Researcher: The target is a eukaryotic macro domain-containing protein. The site mixes strands, loops and helices, with acidic and basic side chains lying among hydrophobic ones. How does an 83-residue minibinder cover the greasy parts while accommodating the charges beside them?

The target sequence: MEIITYQEFQGDLFSGTDDFALCHCVSRDYNMGKGIATIFKNRFGRVEELKAQNANIGGCSFLNDNGRFLYYLVTKEKYFQKPTYESLTQSLVCLKNHCLRHGVTRIAMPKIGCGLDKLVWNRVREIILDTFSNSGIAIRVYSI

The starting binder: NKGKKKTKRTRRIEAKIRRLRRELRKMRREHRRLLREIEETGSGKAKAALKALIKRSAKVFLKDSAEVVKLGHVGSVKTKYAN

Computed backbone of the complex, before any changes:
């Protein structure tokens, strides 16, 4: 029997994912001025609530959105900087631990760390697979 | 996509997704219960139950994914990376 807990989809992250936890990467300043972070800011707002959580680089902040969590992976200090694979890994571990504590079993995300953040997707994919191995958390990745 | 007429086939697929999502939510509640039991007691029976639940949840999740792809709003790019 084969168990598959990771899938990549071509399509809109927000289509049919209301019952999923979502995550994406941010800087500690929560500028959220470009890319998918702009969509999260426009849709969900609550930036002051996120700032008040005082998450460090390598951590994460979160919002409860109608009974599912939205996770903001803090991977760099300022919006114009780039994350490292280490800060992304640490943020993903933070995300996983929060999910395990709160019984979150399904996460949808974009190709985090890529595009404007310049990390290589094949490397990020390996980090995601390793981080969530044996966690009981299903991962769905969306790209256009 | 707003304003598109739904066919009988589409409504059937959507109904199946709703049923699968209800099942996944029930499994999430049981998952949390088993985690608390393991933390509180160290129960070997609860650990085995959680392992079995994870496998069942993965199967239901894959069925949900297949139905979502049938709707035609998303496509599957890669579906297998587990090792």
């Amino acid at each position: 029997m084969e168990i598959i807990t990771y899938q990549e989809f071509q399509g809109d992250l927000f289509s049919g994912t209301d019952d999923f936890a979502l995550c994406h990467c941010v800087s500690r300043d929560y500028n959220m001025g470009k890319g998918i972070a702009t969509i999260f800011k426009n849709r969900f707002g609550r930036v002051e609530e996120l700032k008040a959580q005082n998450a460090n680089i390598g951590g994460c902040s979160f919002l409860n959105d109608n009974g599912r969590f939205l996770y903001y992976l803090v991977t760099k200090e300022k919006y114009f900087q780039k994350p490292t694979y280490e800060s992304l890994t640490q943020s993903l571990v933070c995300l996983k631990n929060h999910c395990l504590r709160h019984g979150v079993t399904r996460i949808a995300m974009p190709k985090i760390g890529c595009g404007l953040d310049k990390l290589v997707w094949n490397r990020v994919r390996e980090i995601i697979l390793d981080t969530f191995s044996n966690s009981g958390i299903a991962i769905r990745v969306y790209s256009i | 996509n707003k304003g598109k007429k739904k066919t009988k086939r589409t409504r059937r697929i959507e109904a199946k997704i709703r049923r699968l999502r209800r099942e996944l939510r029930k499994m999430r509640r049981e998952h949390r219960r088993l985690l608390r039991e393991i933390e509180e007691t160290g129960s070997g029976k609860a650990k085995a139950a959680l392992k079995a639940l994870i496998k069942r949840s993965a199967k239901v999740f894959l069925k949900d994914s297949a139905e979502v792809v049938k709707l035609g709003h998303v496509g599957s790019v890669k579906t297998k990376y587990a090792n």

Modeller: It offers two helices and a trailing loop, which we can examine one replacement at a time against the current lead. All structures and outcomes here are computed predictions, not assay results.

Researcher: Before I put Val74 to Arg on the order sheet, tell me: does it hurt binding?

Modeller: Yes, predicted binding suffers. Val74, in the binder's loop, rests against the target's Phe9. With arginine there is no reliable placement of the binder, so I can only infer that a long, charged side chain suits that aromatic surface less than a compact hydrophobic one. The starting design remains the current lead.

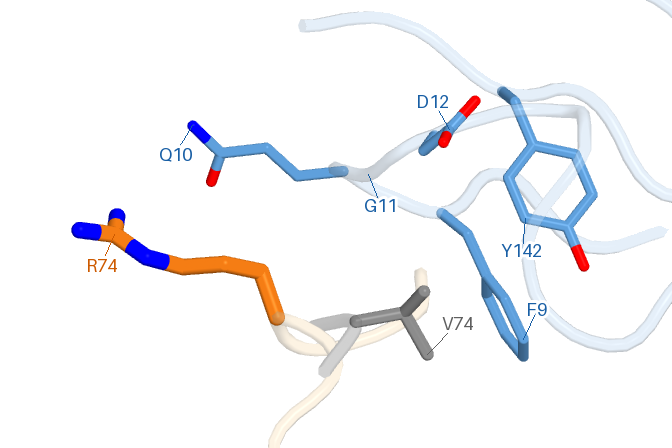
Val74 to Arg, laid onto the earlier pose, with the old side chain gray, the new one orange and target residues, including Phe9 and Gly11, blue. These views use one predicted model apiece and draw its polar contacts as dashes; the discussion ignores those that don't recur across predictions.

Researcher: Judge the His31 to Asn variant: does binding drop?

Modeller: Yes, it is predicted to drop. His31, on the binder's first helix, lies against the target's Thr105. Asparagine may be too small to replace the ring's packing, though the variant's pose is too uncertain to confirm that. Histidine stays.

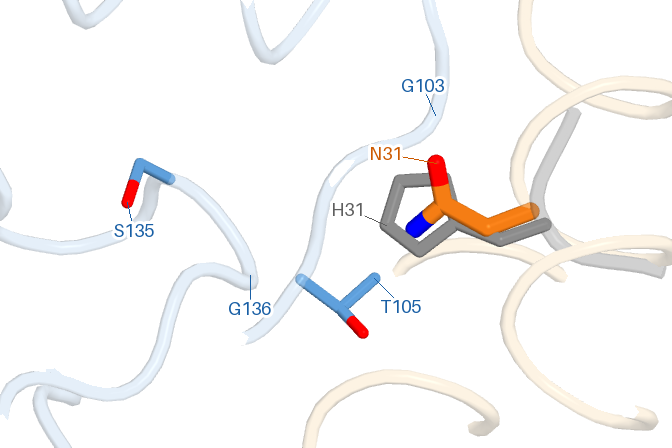
His31 to Asn, with target residues Gly103, Thr105, Ser135 and Gly136.

Researcher: What does Thr79 to Ser do to affinity?

Modeller: Nothing meaningful; predicted affinity holds steady. Either residue at this loop position only grazes the target's Tyr6 and Gln7, so threonine's extra methyl group seems to add little. The replacement is not kept.

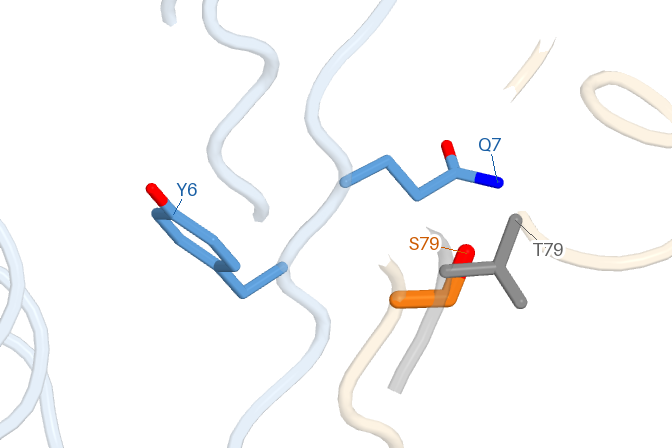
Thr79 to Ser, beside the target's Tyr6 and Gln7.

Researcher: True or false: Leu35 to Arg strengthens binding.

Modeller: True, modelled binding improves. Leucine, on the first helix, hardly reaches the target's Leu100. Arginine packs against it and hydrogen-bonds to the backbone of the target's Ser135, probably thanks to its longer reach and polar tip. Elsewhere, binder Arg21 gains a salt bridge to target Asp19, and binder Thr79 settles against target Gln7. This becomes the current lead.

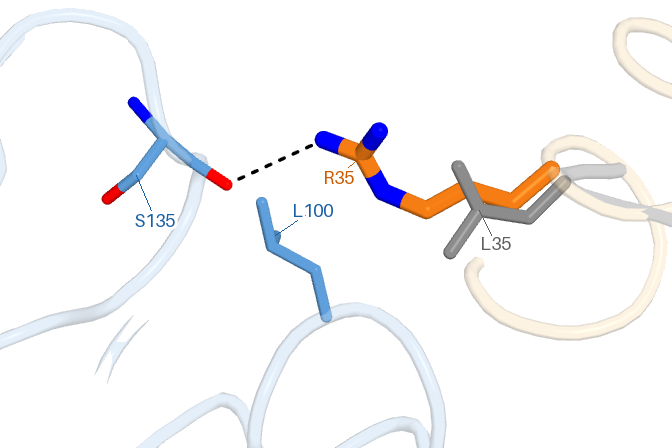
Leu35 to Arg, with the target's Leu100 and Ser135.

Researcher: Before I order Ala82 to Ile, does it hurt binding?

Modeller: Yes, computed binding suffers. Ala82, near the end of the binder's loop, makes a backbone hydrogen bond with the target's Ile4, which isoleucine merely brushes. Binder Ser76 gains a backbone bond to target Gln10, but binder Val69 and Ser76 leave target Phe9, and binder Val74 leaves target Gly11. The bulky, branched side chain may disturb how the whole loop lies. Alanine stays.

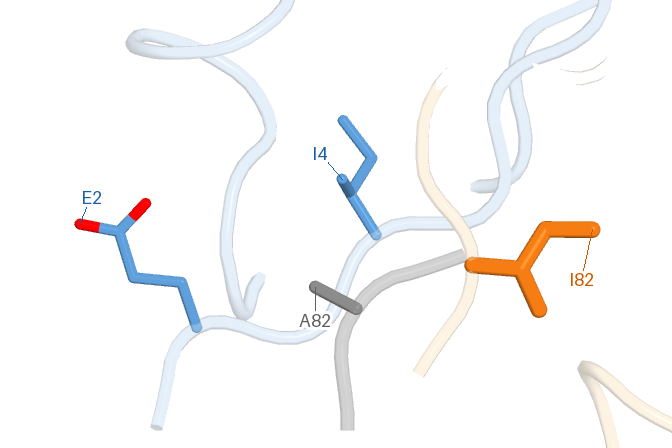
Ala82 to Ile, near the target's Glu2 and Ile4.

Researcher: Judge Arg28 to Gln: does binding drop?

Modeller: No, predicted binding climbs sharply. Arg28, on the first helix, packs against the target's Gly103 and Thr105 but brings its positive charge close to the target's Arg106. Glutamine keeps that packing and hydrogen-bonds to the Gly103 backbone, Thr105 and Arg106. A neutral amide can both donate and accept hydrogen bonds, so it plausibly turns repulsion into attraction. Although binder Val74 loses contact with target Gly11, this is now the current lead.

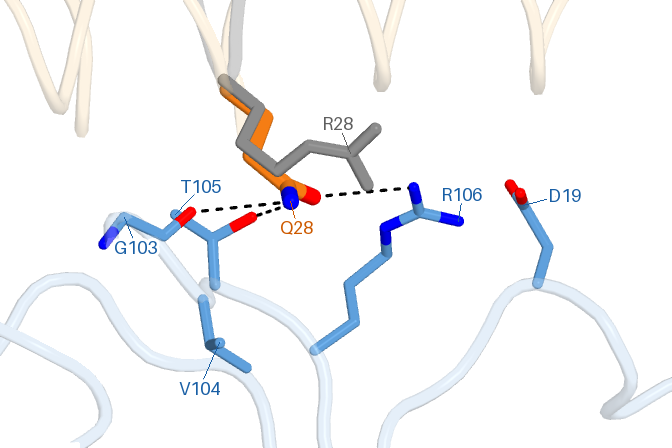
Arg28 to Gln, with target residues including Gly103, Thr105 and Arg106.

Researcher: What does Arg25 to Pro do to affinity?

Modeller: It lowers predicted affinity greatly. Arg25, within the first helix, packs against the target's Asp19 and forms a salt bridge with it. The proline variant has no trustworthy pose. Proline lacks the backbone amide hydrogen that a helix relies on, so it may distort the helix, but this trial alone cannot separate that from losing the bridge. Arginine stays.

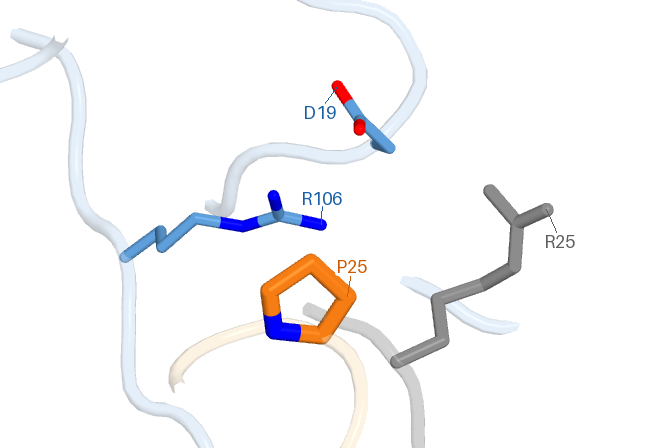
Arg25 to Pro, with the target's Asp19 and Arg106.

Researcher: True or false: Val77 to His strengthens binding.

Modeller: False; modelled binding gets weaker. Val77, in the loop, pairs its backbone with the target's Glu8 and packs against target Glu8 and Gln10. Histidine keeps the Glu8 contacts but trades Gln10 for target Phe9, which binder Ser65 now touches too. Next door, binder Lys78 loses its backbone bond and packing with Glu8, though it also escapes the like charge of target Arg125. Valine favors extended backbones and may better support pairing along this strand. It stays.

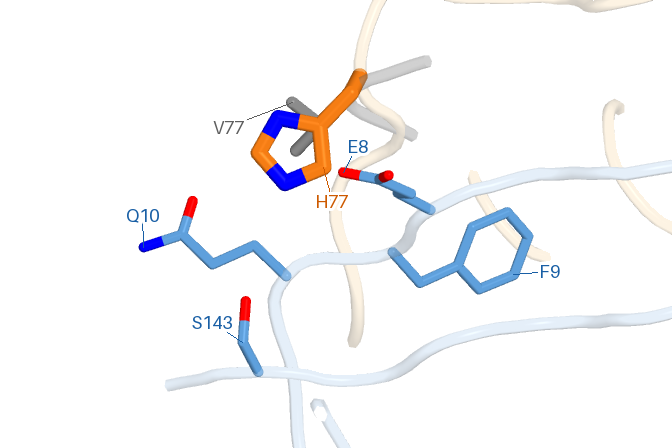
Val77 to His, with target residues including Glu8, Phe9 and Gln10.

Researcher: Before Phe61 to Asp goes on the order sheet, does it hurt binding?

Modeller: Yes, predicted binding suffers badly. Phe61, on the second helix, nestles among the target's Thr5, Phe20, Arg106 and Ala138. With aspartate, no dependable arrangement emerges. It probably leaves that patch unfilled while introducing a charge that is costly to strip of water, even near an arginine. Phenylalanine stays.

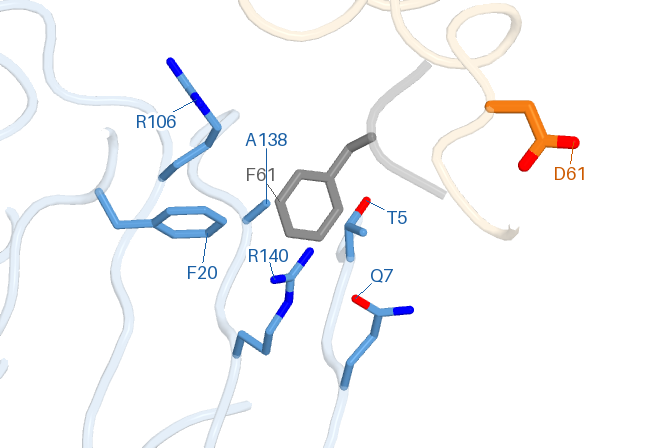
Phe61 to Asp, laid onto the earlier pose, with target residues including Thr5, Phe20, Arg106 and Ala138.

Researcher: Judge Arg25 to His: does binding drop?

Modeller: No, it holds steady in the prediction. Histidine only skims the target's Asp19 and Arg106, so this first-helix salt bridge appears dispensable. Binder Arg21 now packs against Asp19 and binder Val74 regains target Gly11, while binder Gln28 loses its hydrogen bond to Arg106. The current lead is unchanged.

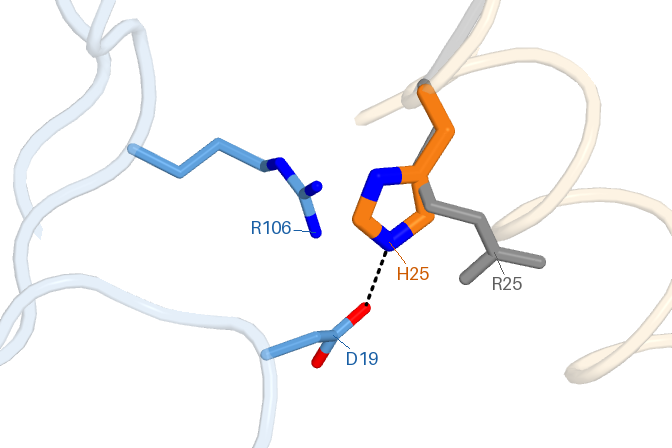
Arg25 to His, with the target's Asp19 and Arg106.

Researcher: What does Arg32 to Leu do to affinity?

Modeller: It raises predicted affinity. Both side chains reach from the first helix to the target's His102 and Gly103, so the direct contacts don't explain the gain. Shedding a flexible positive charge near the target's Arg101 may help. Elsewhere, binder Arg21 and Val74 gain packing with target Asp19 and Gly11 respectively, and binder Ala82 loses its backbone bond to target Ile4. This becomes the current lead.

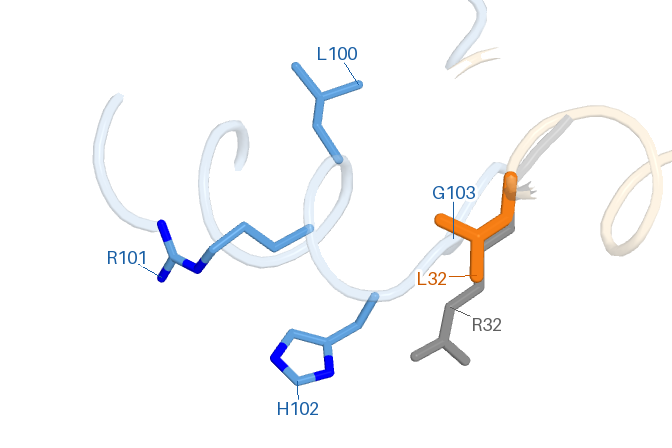
Arg32 to Leu, with the target's Leu100, Arg101, His102 and Gly103.

Researcher: True or false: Arg35 to Pro strengthens binding.

Modeller: False; computed binding gets far weaker. Arg35 leans on the target's Leu100, whereas proline makes no lasting contact. The binder shifts, moving its Arg21 away from target Arg106 but costing its Gln28 both packing and a hydrogen bond with target Thr105. Proline likely deforms the first helix, spreading the damage beyond its own position. Arginine stays.

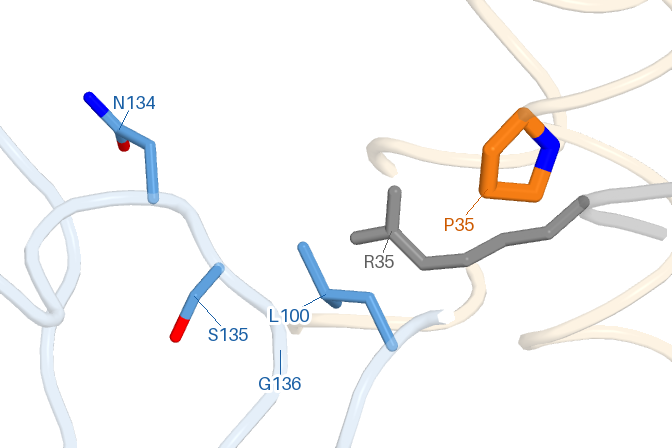
Arg35 to Pro, with the target's Leu100, Asn134, Ser135 and Gly136.

Researcher: Before I order Tyr81 to Val, tell me: does it hurt binding?

Modeller: No, it is predicted to be essentially neutral. Tyr81, in the loop, lies against the target's Tyr6, Arg125 and Leu129, while valine meets the target's Thr5 instead. This end of the binder may be adaptable enough to swap one resting place for another. The current lead keeps tyrosine.

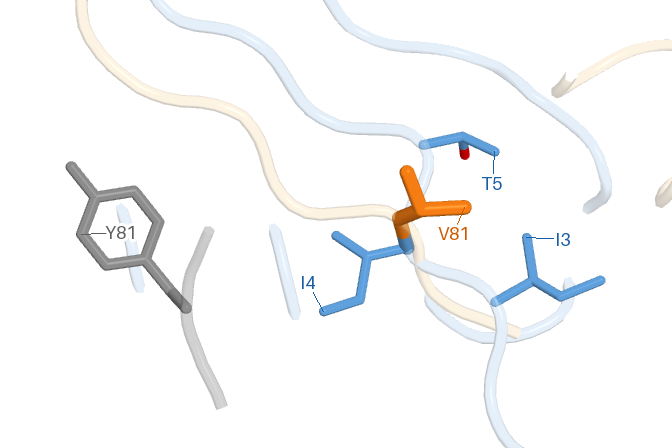
Tyr81 to Val, with the old binder laid onto the new pose beside the target's Ile3, Ile4 and Thr5.

Researcher: Judge Arg25 to Ala: does binding drop?

Modeller: No, modelled binding holds steady. Alanine gives up the salt bridge to target Asp19 and scarcely meets target Arg106. Binder Arg21 picks up a bridge to Asp19, perhaps compensating, and binder Lys55 gains contact with target Ile3. Since histidine and alanine are both tolerated here, proline's penalty probably comes from disrupting the helix. The current lead stands.

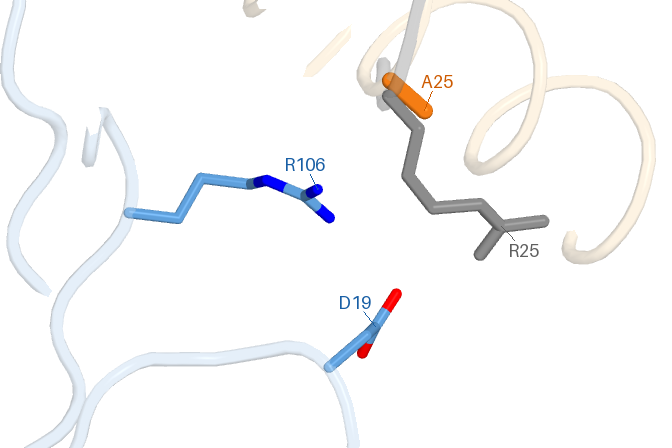
Arg25 to Ala, with the target's Asp19 and Arg106.

Researcher: What does Leu32 to His do to affinity?

Modeller: Nothing meaningful; expected affinity holds steady. Histidine keeps the packing against target His102 and Gly103 and adds a hydrogen bond to the backbone of target Arg101. Binder Lys80 meets target Tyr6 and binder Ala82 regains its bond to target Ile4, but binder Gln28 loses its bond to target Arg106. Since histidine matches leucine, the earlier gain may owe more to removing arginine than to adding hydrophobicity. Leucine stays.

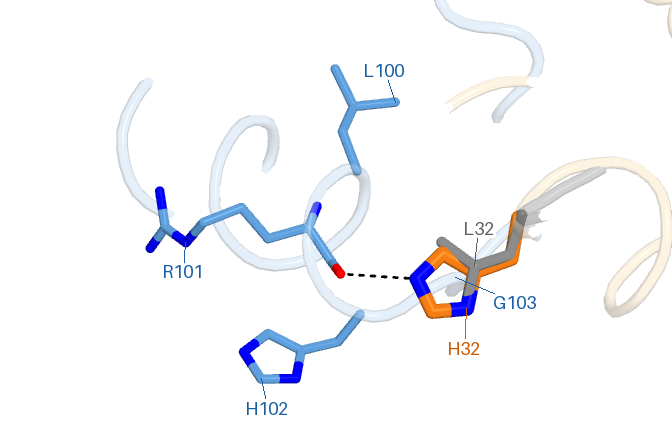
Leu32 to His, with the target's Leu100, Arg101, His102 and Gly103.

Researcher: True or false: Asn83 to Gln strengthens binding.

Modeller: False; predicted binding is essentially unchanged. At the binder's C-terminus, the longer glutamine turns a glancing touch on the target's Met1 into packing, and binder Ala82 recovers its backbone bond to target Ile4. Contacts between chain ends may be too mobile to matter much. Asparagine stays.

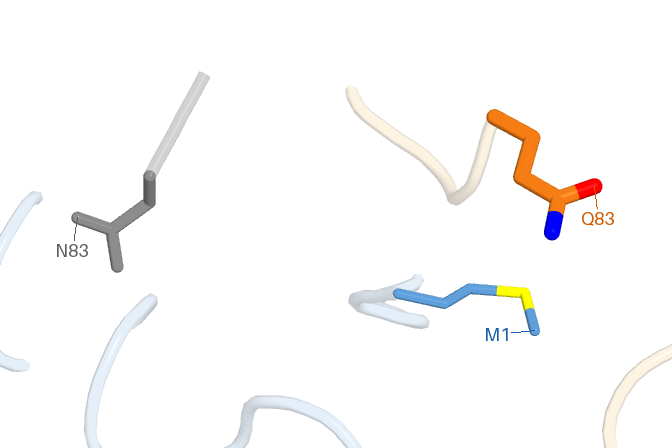
Asn83 to Gln, with the old binder laid onto the new pose beside the target's Met1.

Researcher: Before I put Val69 to Ile on the order sheet, does it hurt binding?

Modeller: No, the prediction is essentially neutral. Both residues sit against the target's Phe9 from the second helix, and valine seems large enough already. Binder Lys55 gains packing with target Ile3 and binder Asn83 a backbone bond with target Glu2, without evident benefit. Valine stays.

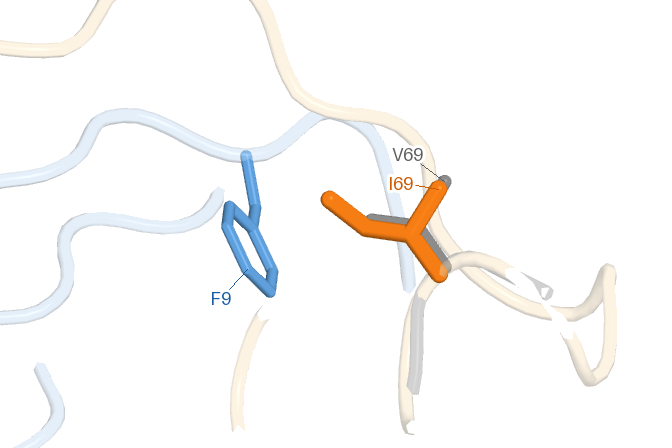
Val69 to Ile, beside the target's Phe9.

Researcher: Which design comes out best overall?

Modeller: The one carrying Leu35 to Arg, Arg28 to Gln and Arg32 to Leu. It is predicted to bind far better than the start, and its interface is modelled with confidence.

Its sequence: NKGKKKTKRTRRIEAKIRRLRRELRKMQREHLRLRREIEETGSGKAKAALKALIKRSAKVFLKDSAEVVKLGHVGSVKTKYAN

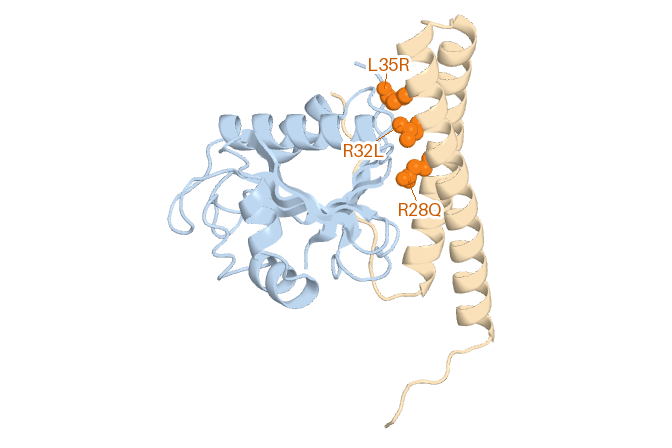
The whole final complex, with the target pale blue, the binder pale orange and the side chains that differ from the start as orange spheres.

Researcher: So what does this target want from a binder?

Modeller: On the binder's first helix, the predictions favor a neutral hydrogen-bonding glutamine at 28, facing target Thr105 and Arg106, and histidine over asparagine at 31. They prefer leucine or histidine to arginine at 32, but a long arginine at 35, reaching target Leu100. On the second helix, they favor aromatic Phe61 against the patch around target Phe20. In the loop, they favor compact valines at 74 and 77, along the target's Glu8 to Gly11, and a small alanine at 82. Binder positions 25, 69, 79, 81 and 83 each tolerate some change.

The predictions argue against positive charge at binder positions 28 and 32, and against the bulkier replacements at 74, 77 and 82. Above all, they argue against aspartate at 61 and proline within the first helix.